A Minibinder for RNA 2',3'-Cyclic Phosphodiesterase

The target is a bacterial RNA 2',3'-cyclic phosphodiesterase, and the binder is a 69-residue minibinder.

Target sequence: MRLFIAIELPEPLKDRLERLKTNLPGATWTRRDTYHLTLRFLGDDIAEARLPELRAALAAVQMPAFDVTLRGVGRFPPQTRRPARVLWVGITPNPPLPRLYRAVENAVTGLGFPADDHDFSGHITLARFKSTQPEPSVEAFLKHHADFRADPFPAGAFHLFSSALTPQGARYAALAEFPLTFA
Starting binder, the first running best: QEIEMTPEERRASRRLTRVFRRLMSAQIRGAGSAAARAQVERDLEEFDRLFERLSPRFGPDYVTLALLD

Here is the predicted structure of the unmutated complex.
Amino acid sequence: MRLFIAIELPEPLKDRLERLKTNLPGATWTRRDTYHLTLRFLGDDIAEARLPELRAALAAVQMPAFDVTLRGVGRFPPQTRRPARVLWVGITPNPPLPRLYRAVENAVTGLGFPADDHDFSGHITLARFKSTQPEPSVEAFLKHHADFRADPFPAGAFHLFSSALTPQGARYAALAEFPLTFA
Amino acid sequence: QEIEMTPEERRASRRLTRVFRRLMSAQIRGAGSAAARAQVERDLEEFDRLFERLSPRFGPDYVTLALLD
Repeated sequence: MRLFIAIELPEPLKDRLERLKTNLPGATWTRRDTYHLTLRFLGDDIAEARLPELRAALAAVQMPAFDVTLRGVGRFPPQTRRPARVLWVGITPNPPLPRLYRAVENAVTGLGFPADDHDFSGHITLARFKSTQPEPSVEAFLKHHADFRADPFPAGAFHLFSSALTPQGARYAALAEFPLTFA
Repeated sequence: QEIEMTPEERRASRRLTRVFRRLMSAQIRGAGSAAARAQVERDLEEFDRLFERLSPRFGPDYVTLALLD
């Protein structure tokens, strides 16, 4: 199985992100039902028999729920001379989010999953590009939305997802939900 | 219908995903030192090689979909 761990976005925030969509040549926009904030990619070829241990380890992660604020838009790679591959929305610095990432990371490395080779940085993917050439309207999009900001939303849970790559795009299934605490 | 990958293609796709996540972390945090910026340039070259290797089989959308899990 191909597995990852993520926070889902509330419906009003998905509507806010849908309003960013515009006619950009070569863009494939994220489907409304697939917006997410990735905490950890676990890999592919994970045996289904490992799901009980993953659920148990992730269920032991406990911390207070916290607010997340989306802020700003960016491109990957950032060099304008290169073709854009991804458009993304950033996250206002928020200490509880890296702490949740670290708790999740420790839970999965305790099961023998390899540690990430990078520090956590959160983002929401808006669009992907298949173009082999720079597209000037990407720079116009980034300038137009440079001060994008959404209302804070409560991160009240995280999820274990499976994903499958299809000709029509990635398909996600929520395998488990792990609530955070509200007291 | 899931896309079936060879073992070599799966290995290349995993490497592309790791390089992408490292590059995104560096971009969002900012690469301040000359050594960090040089590493970003090496990682971008590897990203481009892997992307070009996988794109003829799966198209750019499939490769970038694998990055977005």

Structures and outcomes alike are computed, judged from a model's predicted interface and not from an assay.

1. The first candidate carries two replacements, E to S at position 2 and F to D at position 20. In the starting design, E2, in the N-terminal loop, packs against the target's A164, while F20, on helix 1, lies against the target's F76 and V86. For this variant, the predicted binding affinity declines sharply, and the starting design stays the running best. S2 makes only slight contact with A164 and L165, and D20 turns to a salt bridge with the target's R128. A likely reason is that a charged side chain is a poor substitute for an aromatic one beside F76 and V86, though the two replacements were not separated.

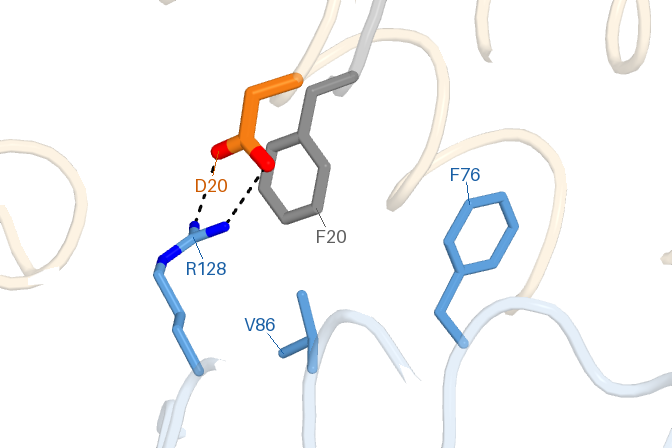
F to D at position 20, with target residues F76, V86 and R128; the old side chain is gray, the new one orange and the target blue. Here and below, any dashes link polar atoms that lie close in one sampled model; only those that persist from model to model count as bonds in the text.

2. The next candidate combines S to A at position 25, D to E at position 61 and D to Q at position 69. S25, on helix 1, packs on the target's H118 and hydrogen-bonds to the backbone of D119. D61, on helix 3, pairs with K130. D69, at the C-terminus, forms a salt bridge with R2, a hydrogen bond with S163 and contacts with F4 and F41. The predicted affinity is a decline from the running best, which is kept. A25 now only grazes H118, E61 pairs with the target's R31 instead of K130, and Q69 keeps none of its predecessor's contacts, bonding through its backbone to G122. Uncharged glutamine cannot replace the salt bridge to R2, which may contribute.

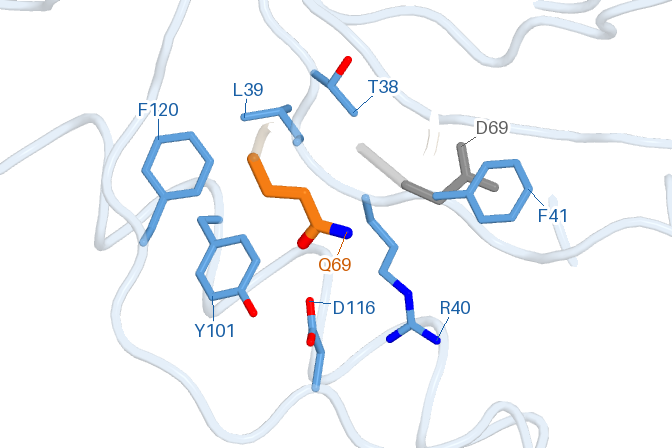
D to Q at position 69, with target residues T38, L39, R40, F41, Y101, D116 and F120.

3. This candidate has I to P at position 3, R to K at position 21 and D to V at position 69. I3, in the N-terminal loop, pairs backbone to backbone with the target's L165 and packs on L165 and T166; R21, on helix 1, packs on F41 and H118; D69 has the contacts already described. With these replacements, the binder's predicted hold on the target is essentially unchanged, and the running best stays as it was. P3 has no steady contact, K21 keeps H118 but not F41, and V69 keeps F4 and F41 while giving up R2 and S163. Valine's apolar side chain suits the two phenylalanines, which may help offset the losses.

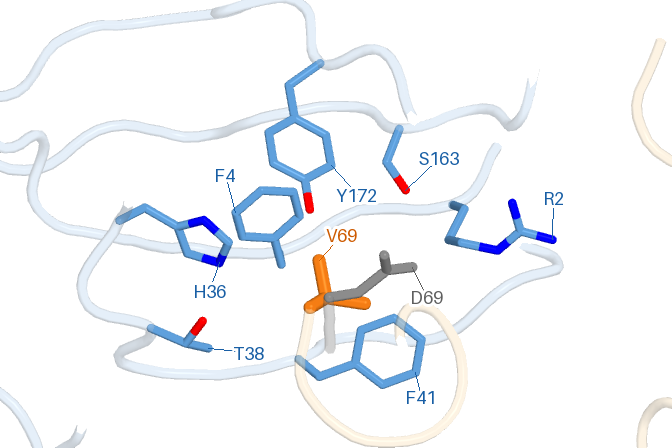
D to V at position 69, with target residues R2, F4, H36, T38, F41, S163 and Y172.

4. Here the replacements are I to N at position 3, M to Q at position 24 and D to S at position 61. I3 and D61 have the roles given above; M24, on helix 1, packs on the target's F76, W88 and H123. For this variant, the predicted affinity declines steeply, and the running best is retained. The model cannot place these three side chains with confidence, so no new contacts can be read. One plausible factor is the polar amide of Q24, less suited than methionine to F76 and W88.

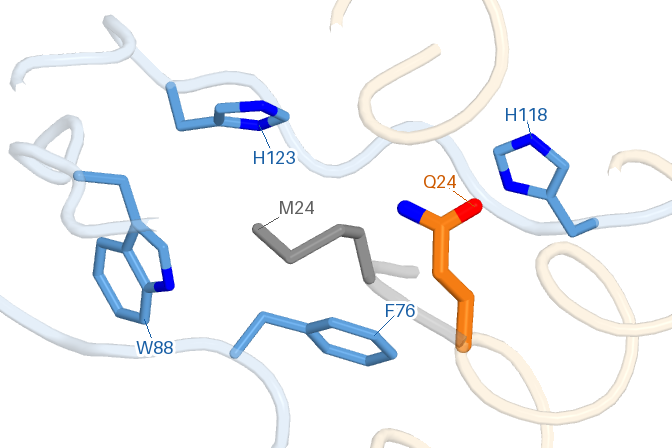
M to Q at position 24, with target residues F76, W88, H118 and H123.

5. Three replacements come together: R to L at position 22, L to Y at position 23 and A to E at position 66. On helix 1, R22 forms a salt bridge with the target's D117 and L23 packs on F76; on helix 3, A66 hydrogen-bonds to R2 through its backbone. The predicted affinity again marks a decline from the running best, which does not change. L22 lies only loosely near D117 and H118, Y23 still packs on F76, and E66 has little contact with R2. Leucine has no charge to offer D117, a probable part of the loss.

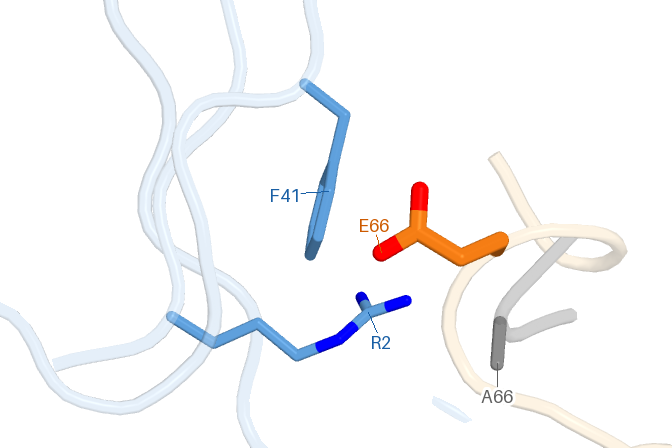
A to E at position 66, with target residues R2 and F41.

6. This candidate pairs R to N at position 10 with D to V at position 69. R10, on helix 1, forms a salt bridge with the target's D45, and D69 still holds R2, S163, F4 and F41. With both in place, the binder's predicted hold tightens, and the candidate becomes the running best. N10 packs on D44 and hydrogen-bonds to D45; V69 packs on F4 and F41, and its backbone bonds to T38. The binder's S13 and T17 now hydrogen-bond to R2. The apolar match at position 69 may help, but the same valine made no difference in other company, so the gain belongs to the pair.

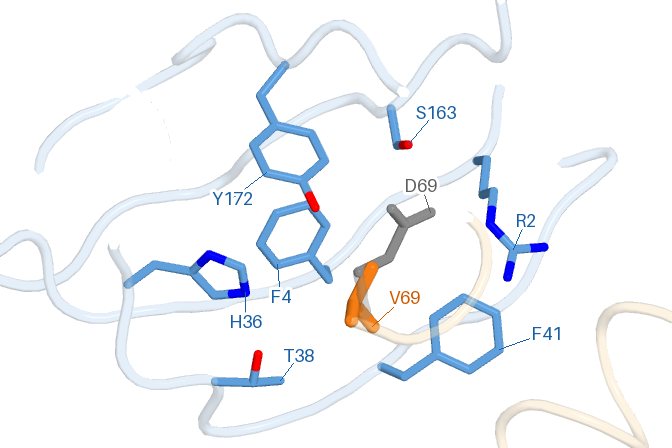
D to V at position 69, with target residues R2, F4, H36, T38, F41, S163 and Y172.

7. Built on that design, the next candidate has V to L at position 19, T to L at position 64 and A to M at position 66. V19, on helix 1, and T64, on helix 3, have no steady contact with the target, and A66 now only skims L165 and A170. For this variant, the predicted affinity improves, and all three replacements are carried forward. L19 still touches nothing steadily, but L64 packs on R85, R128 and F129, while M66 packs on L165 and bonds to R2 through its backbone. The larger apolar side chains probably fill space along helix 3, even though I3 loses its packing on L165 and T166.

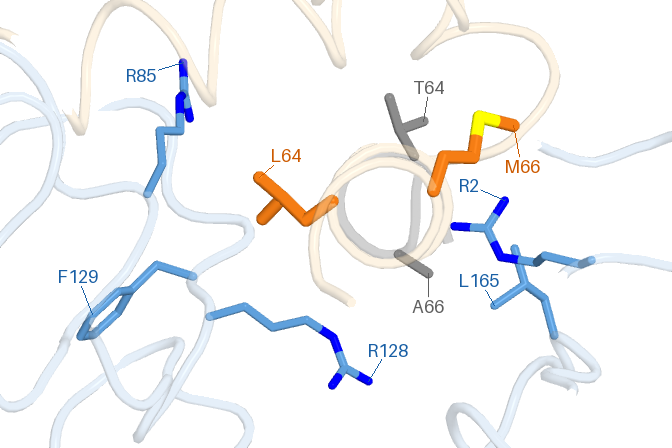
T to L at position 64 and A to M at position 66, with target residues R2, R85, R128, F129 and L165.

8. Two replacements follow, L to M at position 23 and L to Y at position 65. L23 packs on the target's F76; L65, on helix 3, packs on R128 and G169. The predicted affinity shows a decline from the running best, which stands. Both new side chains keep their predecessors' contacts, so these do not explain the result. Elsewhere, the binder's D61 loses its salt bridge with R128, a possible cost.

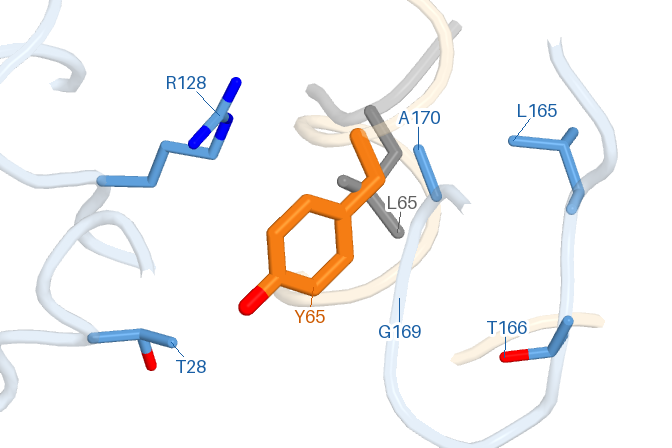
L to Y at position 65, with target residues T28, R128, L165, T166, G169 and A170.

9. This candidate brings N to R at position 10, T to I at position 17 and F to Y at position 20, all on helix 1. N10 has no steady contact in the running best, T17 packs on the target's F41, and F20 packs on F76 and V86. With these changes, the predicted hold on the target tightens, and the candidate becomes the running best. R10 packs on D44 and hydrogen-bonds to its backbone, I17 stays on F41, and Y20 keeps F76 and V86 while adding packing and a hydrogen bond with H123. Tyrosine's hydroxyl lets an aromatic side chain also serve a polar neighbor, a likely but unisolated benefit.

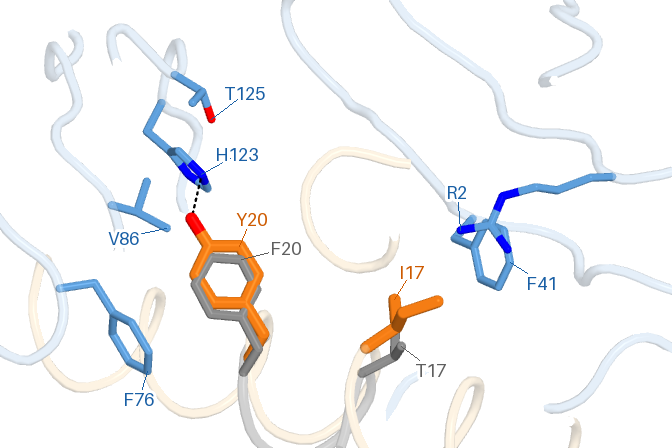
F to Y at position 20 and T to I at position 17, with target residues R2, F41, F76, V86, H123 and T125.

10. The replacements now are E to F at position 2, F to A at position 47 and D to Y at position 61. E2 barely meets the target's L165; F47, on helix 2, packs on F76; D61 packs on R128 and forms a salt bridge with it. For this variant, the predicted affinity falls by a large margin, and the running best is kept. F2 gains packing on L165 and T166, and Y61 rests on T28, R128 and K130, but A47 touches nothing steadily. Alanine is probably too small to replace phenylalanine against F76.

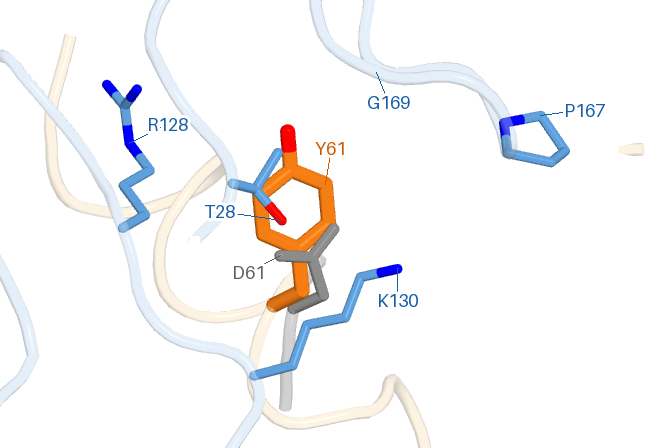
D to Y at position 61, with target residues T28, R128, K130, P167 and G169.

11. Helix 1 takes three replacements: R to V at position 18, Y to W at position 20 and Q to K at position 27. R18 forms a salt bridge with the target's D117 and a hydrogen bond to the backbone of A115; Y20 holds F76, V86 and H123; Q27 packs on P78 and W88 and bonds to the backbone of R75. The predicted affinity is a decline from the running best, which remains. V18 scarcely reaches D117, W20 loses H123, and K27 keeps its packing but not its hydrogen bond. Valine cannot pair with an acidic residue, a likely share of the cost.

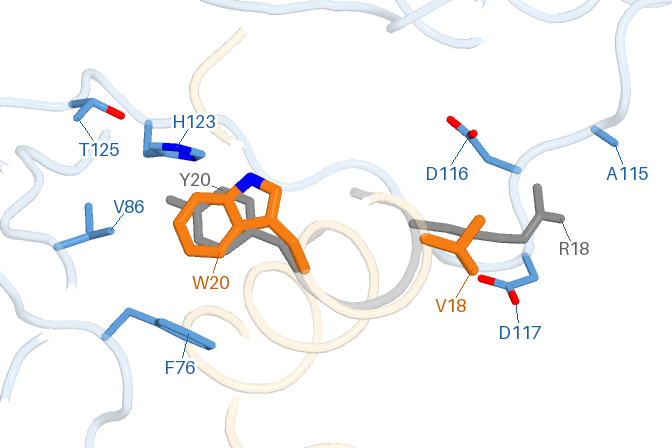
Y to W at position 20 and R to V at position 18, with target residues F76, V86, A115, D116, D117, H123 and T125.

12. This candidate has R to Y at position 14, M to R at position 24 and F to L at position 47. R14, on helix 1, forms a salt bridge with the target's D44; M24 packs on F76, W88 and H123; F47 packs on F76. With these replacements, the predicted hold loosens, and the running best is unchanged. Y14 shifts to R40, F41 and G43, R24 bonds to H123 but leaves F76, and L47 stays on F76. Losing the charge pair with D44 may matter, though the trio cannot be untangled.

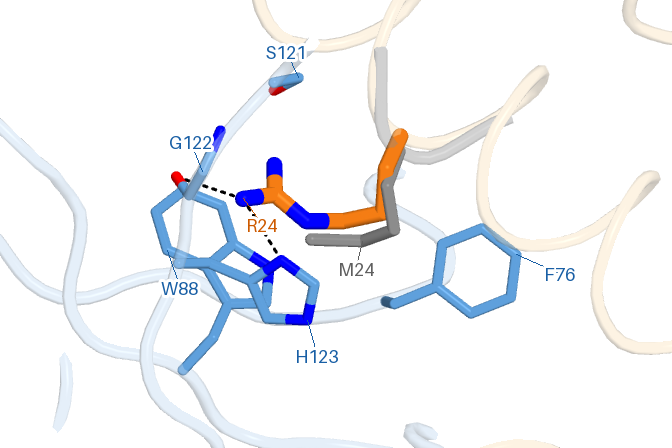
M to R at position 24, with target residues F76, W88, S121, G122 and H123.

13. Next come R to Y at position 18, F to R at position 47 and L to M at position 65. R18 holds the target's D117 and A115, F47 packs on F76, and L65 packs on R128, L165 and G169. For this variant, the predicted affinity drops heavily, and the running best stays. Y18 keeps a hydrogen bond with D117 but not the salt bridge, M65 keeps only G169, and R47 still packs on F76 but sits close to the target's R85. Repulsion between those two like charges is a reasonable suspect.

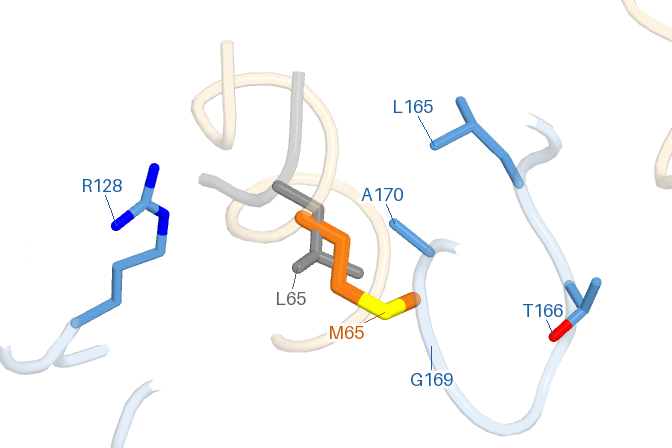
L to M at position 65, with target residues R128, L165, T166, G169 and A170.

14. Two replacements are made, Q to R at position 27 and F to I at position 47. Q27 packs on the target's P78 and W88 and bonds to the backbone of R75; F47 packs on F76. The predicted affinity is a steep decline from the running best, which is retained. R27 keeps only W88, while I47 still packs on F76. The lost hydrogen bond at position 27 may contribute, but the contacts hardly account for so large a drop.

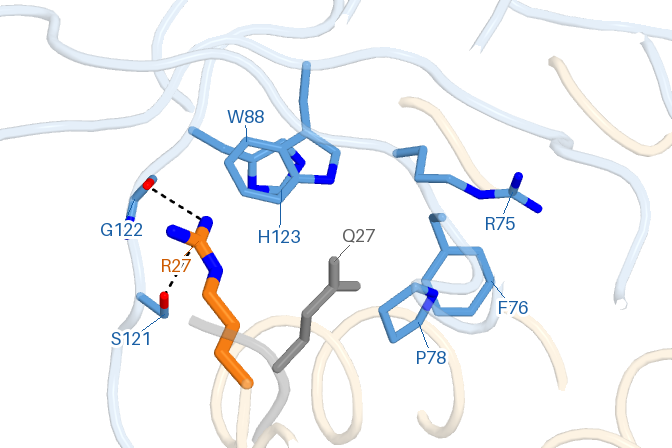
Q to R at position 27, with target residues R75, F76, P78, W88, S121, G122 and H123.

15. This candidate joins R to N at position 14 with L to E at position 64. R14 pairs with the target's D44, and L64 packs on R85, R128 and F129. With both, the predicted hold loosens, and the running best is not replaced. The binder shifts on the target: N14 packs on G43 and D44 and bonds to the backbone of D44, while E64 pairs with R31 and packs on R128 and A170. I3 regains L165 and T166, but D61 loses R128. Asparagine has no charge to match D44, which may be part of the cost.

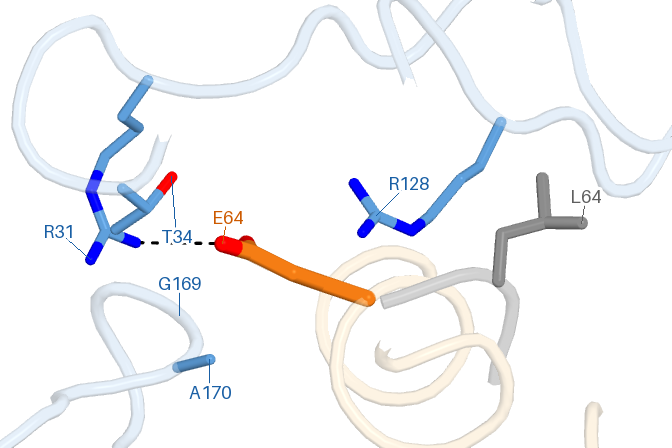
L to E at position 64, with target residues R31, T34, R128, G169 and A170.

The best design overall is the candidate of paragraph 9, predicted to be far better than the start. It differs there by I17, L19, Y20, L64, M66 and V69.

Final binder: QEIEMTPEERRASRRLIRLYRRLMSAQIRGAGSAAARAQVERDLEEFDRLFERLSPRFGPDYVLLMLLV

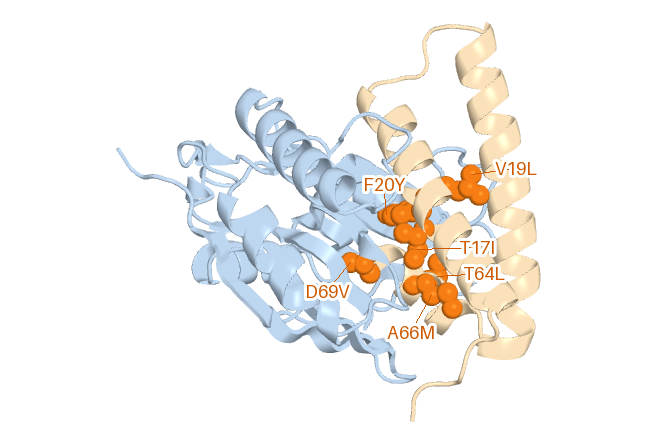
The whole final complex, with the target pale blue, the binder pale orange and the side chains that differ from the start shown as orange spheres.

What this target wants, as far as the predictions go, is a binder whose helix 1 meets two kinds of surface. Toward the target's acidic D44, D117 and D119, they favor arginine at positions 14, 18, 22 and 29; every replacement tried at the first three came in a losing set, while position 29 was never varied. Toward F76, V86, W88 and H123, they favor methionine at 24 and an aromatic residue at 20, with tyrosine in the best design. Q27 is best left alone, since lysine and arginine both lose its hydrogen bond to R75. On helix 2, phenylalanine at 47 is favored over alanine, leucine, isoleucine and arginine. On helix 3, the predictions favor leucine at 64 and 65, methionine at 66 and aspartate at 61, near R128. At the C-terminus, valine suits F4 and F41. What to avoid is acid at 20, 64 or 66, and lost positive charge opposite the target's acids. Because replacements always came in groups, these are leanings, not proofs for single residues.